Designing a helical minibinder against a RelE/ParE family toxin

The starting design is a 71-residue minibinder that lays two helices against a type II toxin-antitoxin system RelE/ParE family toxin from Bacteroidota. Every structure and binding outcome here is computed, and none is measured.

Target sequence: MALKIEWTANAIEDYKQVVDYLLKEWPLKVAADFVNNLEERVDNLNSFPNIGMASLKDPSIRSIVITKHNKLYYRNSPGKIEILGIFDTRQSPGKNKYD

Starting binder: MKKNIRSPKMFRKILEKRAVKLKPLERALKNPAPGMSKEEEEKLAKELKEKKKEIADEVIEEFEEKEKKEQ

A model of the two together, with the target as the first chain:
Amino acid sequence: MALKIEWTANAIEDYKQVVDYLLKEWPLKVAADFVNNLEERVDNLNSFPNIGMASLKDPSIRSIVITKHNKLYYRNSPGKIEILGIFDTRQSPGKNKYD
Amino acid sequence: MKKNIRSPKMFRKILEKRAVKLKPLERALKNPAPGMSKEEEEKLAKELKEKKKEIADEVIEEFEEKEKKEQ
């Protein structure tokens, strides 16, 4: 039975901000590739919910790489996967509340 | 405080639909017509930049509209 994947409001806002930025500042292919990679990686969580790297701060939170500049953070809970946010890996570690 | 929503899979479809308008401009700048002046290339680049802003806004707006309908 497939897991239910839910996105928090924060994660949706992160997603919108990345796509908006990529469309404005980069060739269309870059934005399209990001969206396609994101969908593929999130869909894979249905089959491999524990594939992400567990956070040292909170082992229930895991991260997967979307691009070399972005990680997606999710929580694996009974019956669902909750997408928590998208973080730019070039930001200061102190701003990443999940690591 | 934060509202959980279901998967935003429609985002890809919205992007594909609306961003197709960018392809002709990107192609024209990548492969300029023989004899195109520097001024003409600069005008196309400015047009592309403005179109990117327009398309980005449209993609986000349509996504937000569809997000509300799913709630």

The binder's N-terminal residues make backbone hydrogen bonds to target Trp7 and Ala9. Its first helix then runs across the target's helical face, with Phe11 against target Tyr15, Lys16 and Val19, Leu15 against target Leu23, Ala32 and Val35, and its far end around target Leu28. Binder Lys9 and Arg12 form salt bridges with target Asp43 and Glu39, respectively. The second helix follows the target from Ile12 to Trp26. Each variant is made from, and compared with, the best design so far, which I call the current lead. Substitutions always refer to the binder.

1. As for Val59Phe, the binder ends up binding far worse in the prediction. Val59, on the second helix, rests against target Leu23. The variant has no reliable pose, so I cannot read its contacts, but a phenyl ring is probably too bulky for the space that valine fills. The starting design remains the current lead.

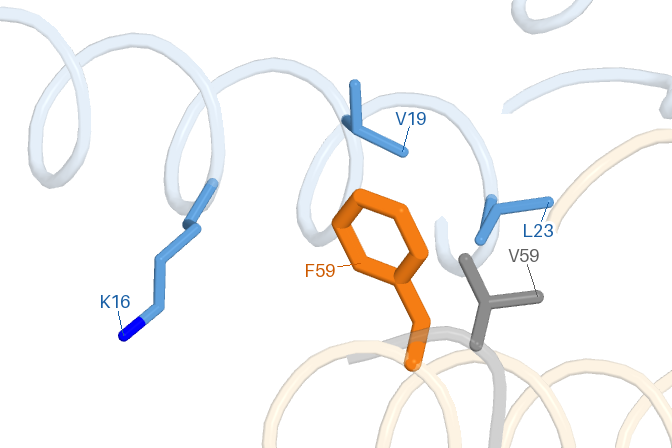
Val59Phe near target Lys16, Val19 and Leu23, with the old side chain gray, the new one orange and target residues blue, as in all the close-ups. Dashes in these pictures mark polar contacts in a single prediction; the text goes by what most predictions agree on, which may be fewer bonds.

2. The predicted affinity conferred by Arg12Lys roughly equals that of the current lead. Arg12, on the first helix, lies against target Val35 and Glu39 and forms a salt bridge with the latter. Lysine keeps the packing but trades the bridge for a hydrogen bond to target Asn36, apparently an even exchange. Arg12 stays.

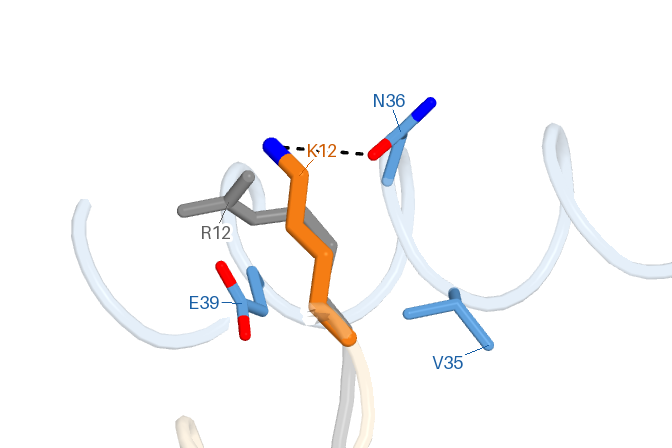
Arg12Lys with target Val35, Asn36 and Glu39.

3. With Lys9Arg, the binder's modelled hold on the target is essentially unchanged. Lys9, on the first helix, pairs with target Asp43, and arginine's broader charged group bridges to Glu39 as well. Meanwhile, binder Asn4 loses its hydrogen bond to target Glu6, and binder Ile5 its backbone bond to target Trp7. Gain and loss may cancel, and the substitution is not kept.

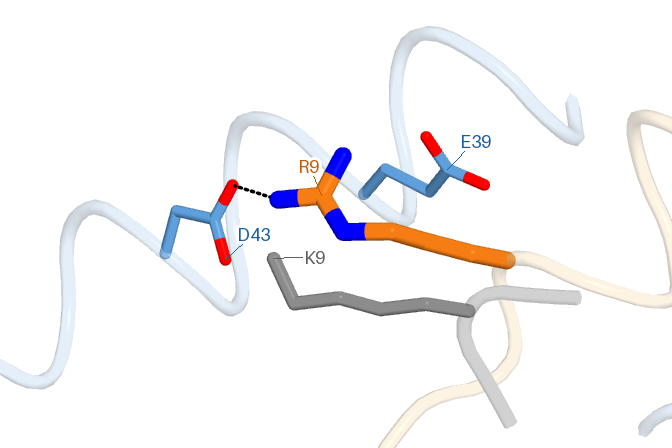
Lys9Arg with target Glu39 and Asp43.

4. Where Arg12Phe is made, the binder's predicted affinity is more or less preserved. The salt bridge and Val35 packing go; the ring lies against target Asn36, and a backbone hydrogen bond forms with target Glu39. Elsewhere, binder Phe11 reaches target Val35 and binder Glu26 meets target Pro27. Together with the lysine result, this suggests the bridge is replaceable. The current lead is unchanged.

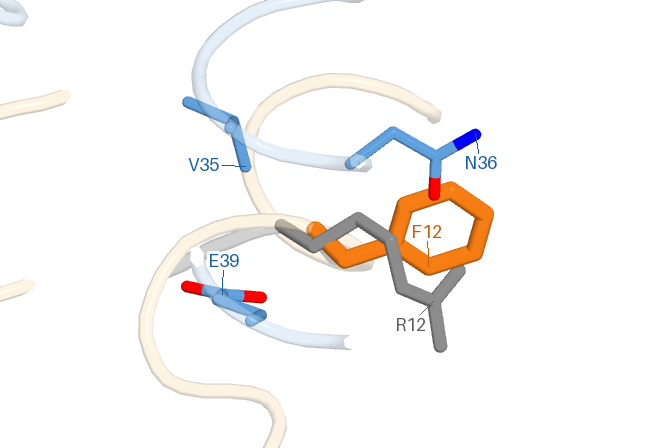
Arg12Phe with target Val35, Asn36 and Glu39.

5. I'd call Ile60Tyr a heavy loser for predicted binding. Ile60, on the second helix, sits against target Lys16 and Asp20, where it can cover the hydrocarbon parts of charged side chains. Tyrosine gives no dependable pose. My guess is that its long, rigid ring cannot fit between the helices, and Ile60 is retained.

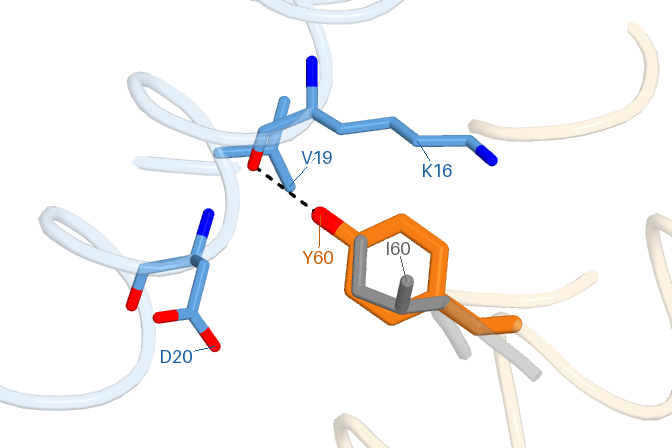
Ile60Tyr near target Lys16, Val19 and Asp20.

6. Phe11Val leaves the design a much weaker binder in the model. Phe11 extends from the first helix to target Tyr15, Lys16 and Val19, and with valine the complex cannot be placed with confidence. A short, branched side chain probably leaves this central patch unfilled, and valine is also a poorer helix former. It is discarded.

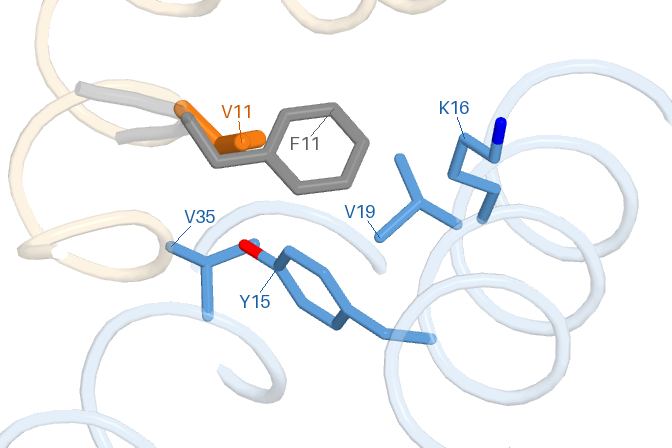
Phe11Val near target Tyr15, Lys16, Val19 and Val35.

7. As for Val59Tyr, the binder ends up with far worse predicted binding. As with phenylalanine, valine's contact with target Leu23 gives way to an uncertain pose. Both rings fail, with or without a hydroxyl, which points to bulk as the likely problem. Val59 stays.

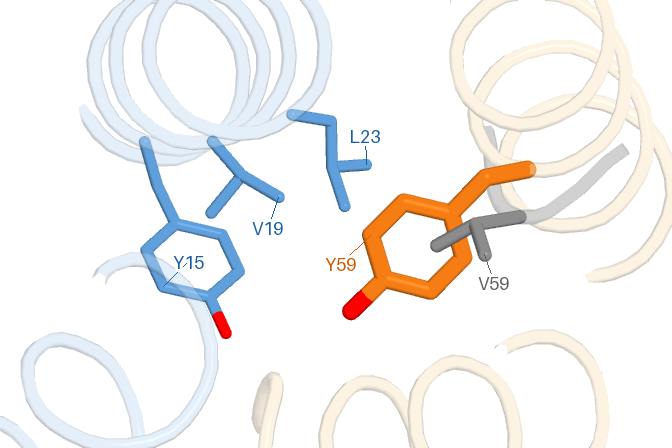
Val59Tyr near target Tyr15, Val19 and Leu23.

8. The computed affinity conferred by Phe11Met exceeds that of the current lead. Methionine keeps the contacts with target Tyr15, Lys16 and Val19 and adds Val35. I infer that it has the reach valine lacks and follows the surface better than a rigid ring. Nearby, binder Asn4 gains packing on target Ile12, as does binder Lys9 on target Glu39. Asn4 loses its hydrogen bond to target Glu6, while binder Ile5 loses its backbone bond to target Trp7 and its contact with Ile12. This variant becomes the current lead.

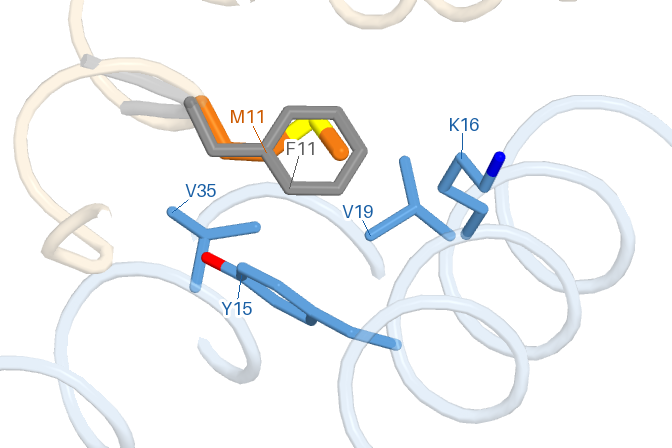
Phe11Met with target Tyr15, Lys16, Val19 and Val35.

9. With Lys52Leu, the predicted hold on the target loosens sharply. Lys52, on the second helix, lies along target Leu23 and Lys24 and hydrogen-bonds to the backbone of target Trp26. The variant yields no trustworthy pose. Leucine is hydrophobic like the lysine stem, but it is shorter and has no amino group, so losing that polar anchor is a plausible cause. Lys52 is retained.

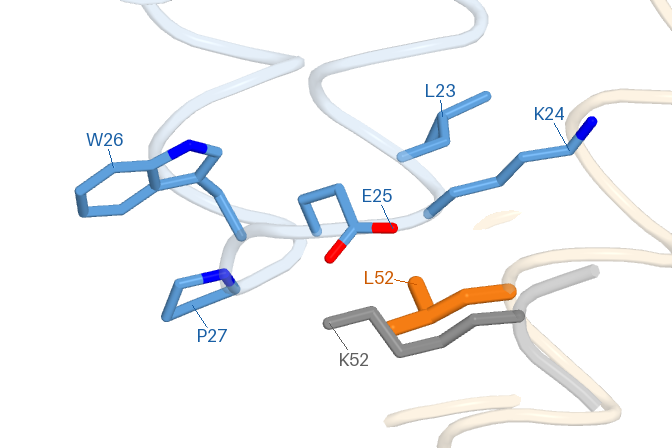
Lys52Leu, overlaid on the earlier design's pose, near target Leu23, Lys24, Glu25, Trp26 and Pro27.

10. Where Glu26Ile is made, modelled affinity is about the same. Glu26, at the far end of the first helix, touches target Leu28 and hydrogen-bonds to its backbone; isoleucine keeps only the packing. Binder Asn4, Leu15 and Lys52 also lose contact with target Ile12, Ala32 and Leu23, respectively. The hydrogen bond seems dispensable, but nothing is gained and Glu26 stays.

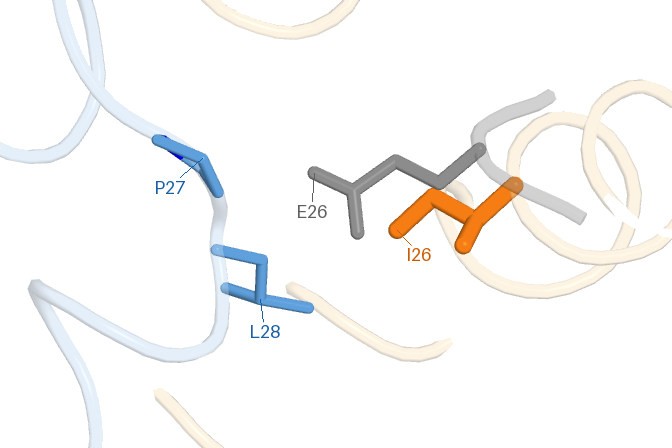
Glu26Ile with target Pro27 and Leu28.

11. I'd call Leu22Lys a major loser for computed binding. Leu22, on the first helix, packs against target Leu28. Lysine still touches it and adds a hydrogen bond to the backbone of target Leu23, while binder Asn4, Lys9 and Lys52 lose their packing on target Ile12, Glu39 and Leu23, respectively. These changes hardly explain so large a drop. I suspect that the new bond cannot repay the cost of putting a charge in a hydrophobic spot. The variant is dropped.

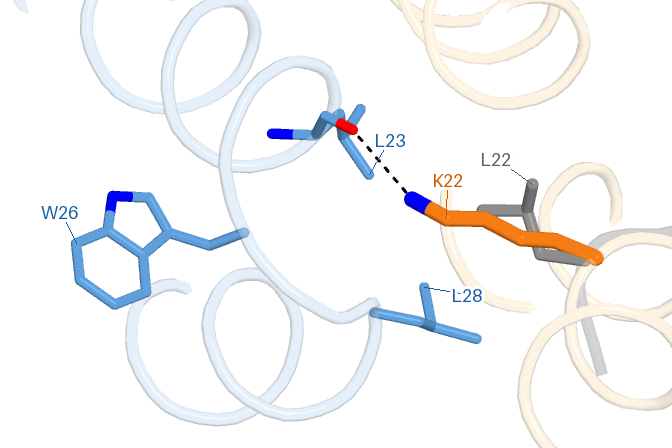
Leu22Lys with target Leu23, Trp26 and Leu28.

12. Leu15Met leaves the design about as good a binder in the prediction. Leu15, midway along the first helix, touches target Leu23, Ala32 and Val35, and methionine exchanges Leu23 for Ala31. Binder Asn4, Pro8 and Leu22 lose contact with target Ile12, Tyr15 and Leu28, respectively. The patch appears to accept a differently shaped hydrophobic side chain without rewarding it, so Leu15 stays.

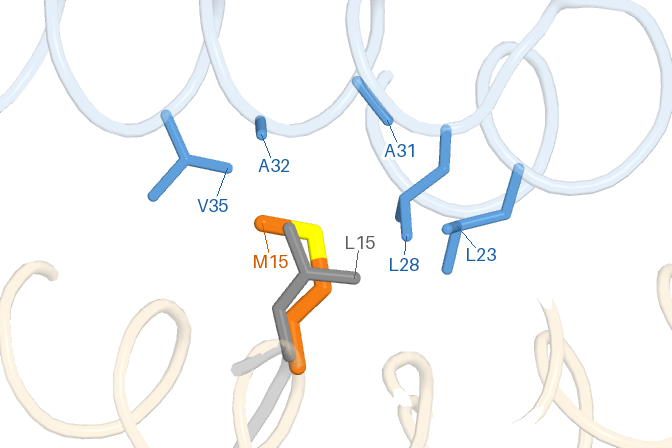
Leu15Met with target Leu23, Leu28, Ala31, Ala32 and Val35.

13. As for Pro8Ala, the binder is expected to bind about as well as before. Pro8, early in the first helix, rests on target Trp7 and Tyr15. Alanine only grazes target Tyr15 and Glu39, and binder Asn4 leaves target Ile12. The proline's packing may contribute little, or alanine's preference for helices may compensate. Pro8 is kept.

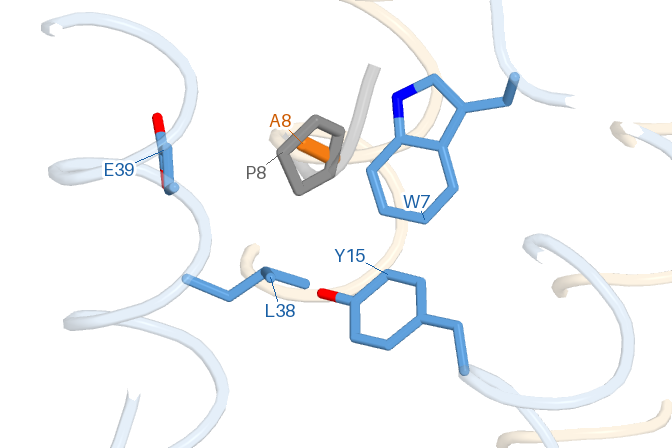
Pro8Ala with target Trp7, Tyr15, Leu38 and Glu39.

14. The predicted affinity conferred by Ser7Ile exceeds that of the current lead. Ser7 has no consistent target contact, whereas isoleucine packs against target Trp7 and Tyr15. Binder Pro8 shifts from target Tyr15 to Val42, and binder Glu67 gains target Ile12; binder Asn4 and Lys9 lose their packing on target Ile12 and Glu39. The likely benefit is that a hydrophobic side chain now covers aromatic surface the small, polar serine left unused. This variant, which also carries Met11, becomes the current lead.

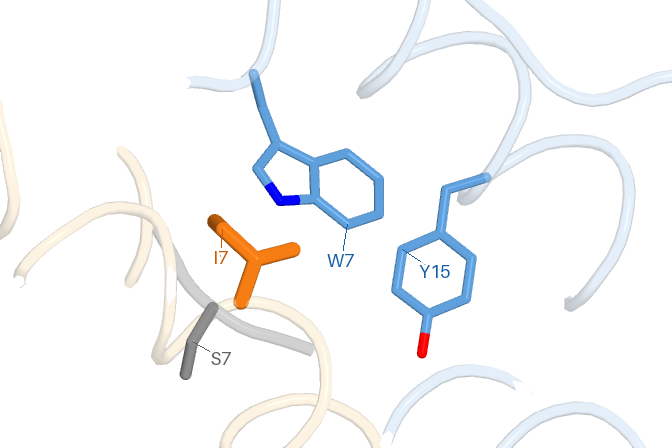
Ser7Ile with target Trp7 and Tyr15.

15. With Lys9Arg, now on the Ile7 and Met11 background, the modelled hold on the target is again about the same. Here lysine and arginine alike merely brush target Glu39, without the earlier salt bridges. Position 9 seems peripheral in this pose, and Lys9 stays.

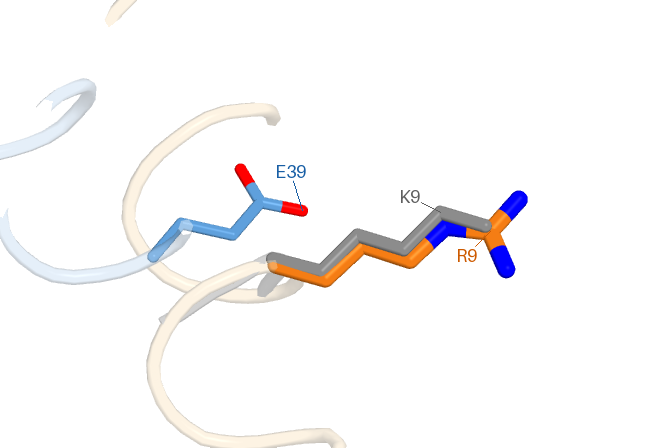
Lys9Arg with target Glu39.

16. Where Leu15Phe is made, computed affinity is essentially preserved. The ring keeps target Leu23, Ala32 and Val35 and adds Leu28 and Ala31, but binder Ala19 loses its contact with target Leu28. As with methionine, the packing may be redistributed more than improved. The substitution is not carried forward.

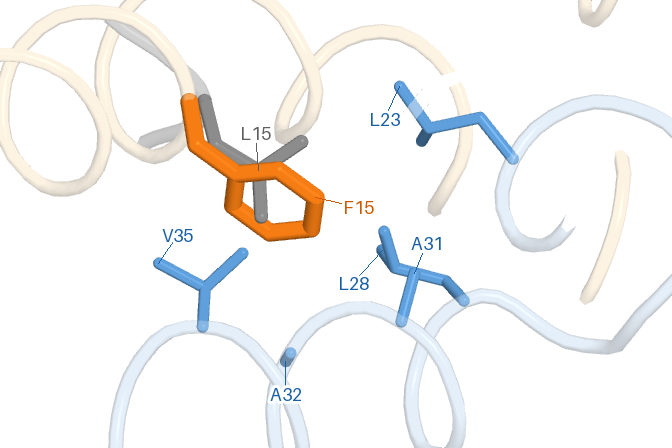
Leu15Phe with target Leu23, Leu28, Ala31, Ala32 and Val35.

The best design overall is the Ser7Ile/Phe11Met variant. It is predicted to bind far better than the starting design, and its interface is modelled with confidence.

Final binder: MKKNIRIPKMMRKILEKRAVKLKPLERALKNPAPGMSKEEEEKLAKELKEKKKEIADEVIEEFEEKEKKEQ

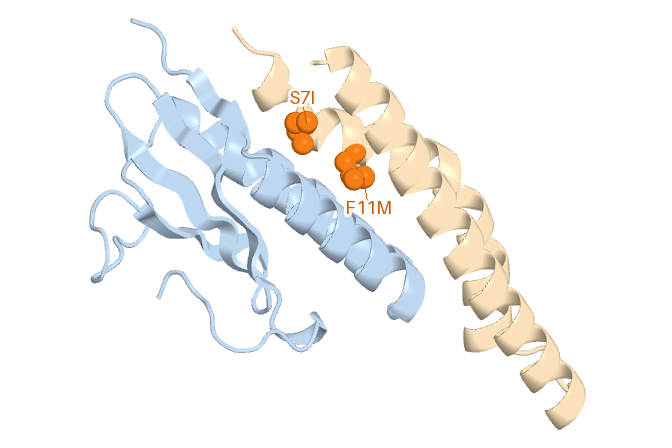
The whole final complex, with the target pale blue, the binder pale orange and the side chains that differ from the start shown as orange spheres.

For this target, the predictions favor well-fitted hydrophobic side chains along the binder's first helix. Position 7 benefits from isoleucine against target Trp7 and Tyr15. Position 11 needs reach toward target Tyr15, Val19 and Val35, with flexible methionine preferred to phenylalanine and valine to be avoided. Position 15 takes leucine, methionine or phenylalanine about equally, while position 22, against target Leu28, favors leucine strongly over lysine.

On the second helix, the predictions favor keeping compact aliphatic residues at position 59, against target Leu23, and position 60, against target Lys16 and Asp20; every aromatic ring tried there is costly. They also favor Lys52, whose amino group can reach the backbone of target Trp26. Binder Asp57 and Glu64 form salt bridges with target Lys24 and Lys16, but their importance is untested. Binder positions 8, 9, 12 and 26 tolerate the substitutions tried, and an added salt bridge or hydrogen bond does not by itself raise predicted affinity. The modelled gains come from covering the hydrophobic surface around target Trp7, Tyr15 and Val35 while leaving the close fit of the second helix intact.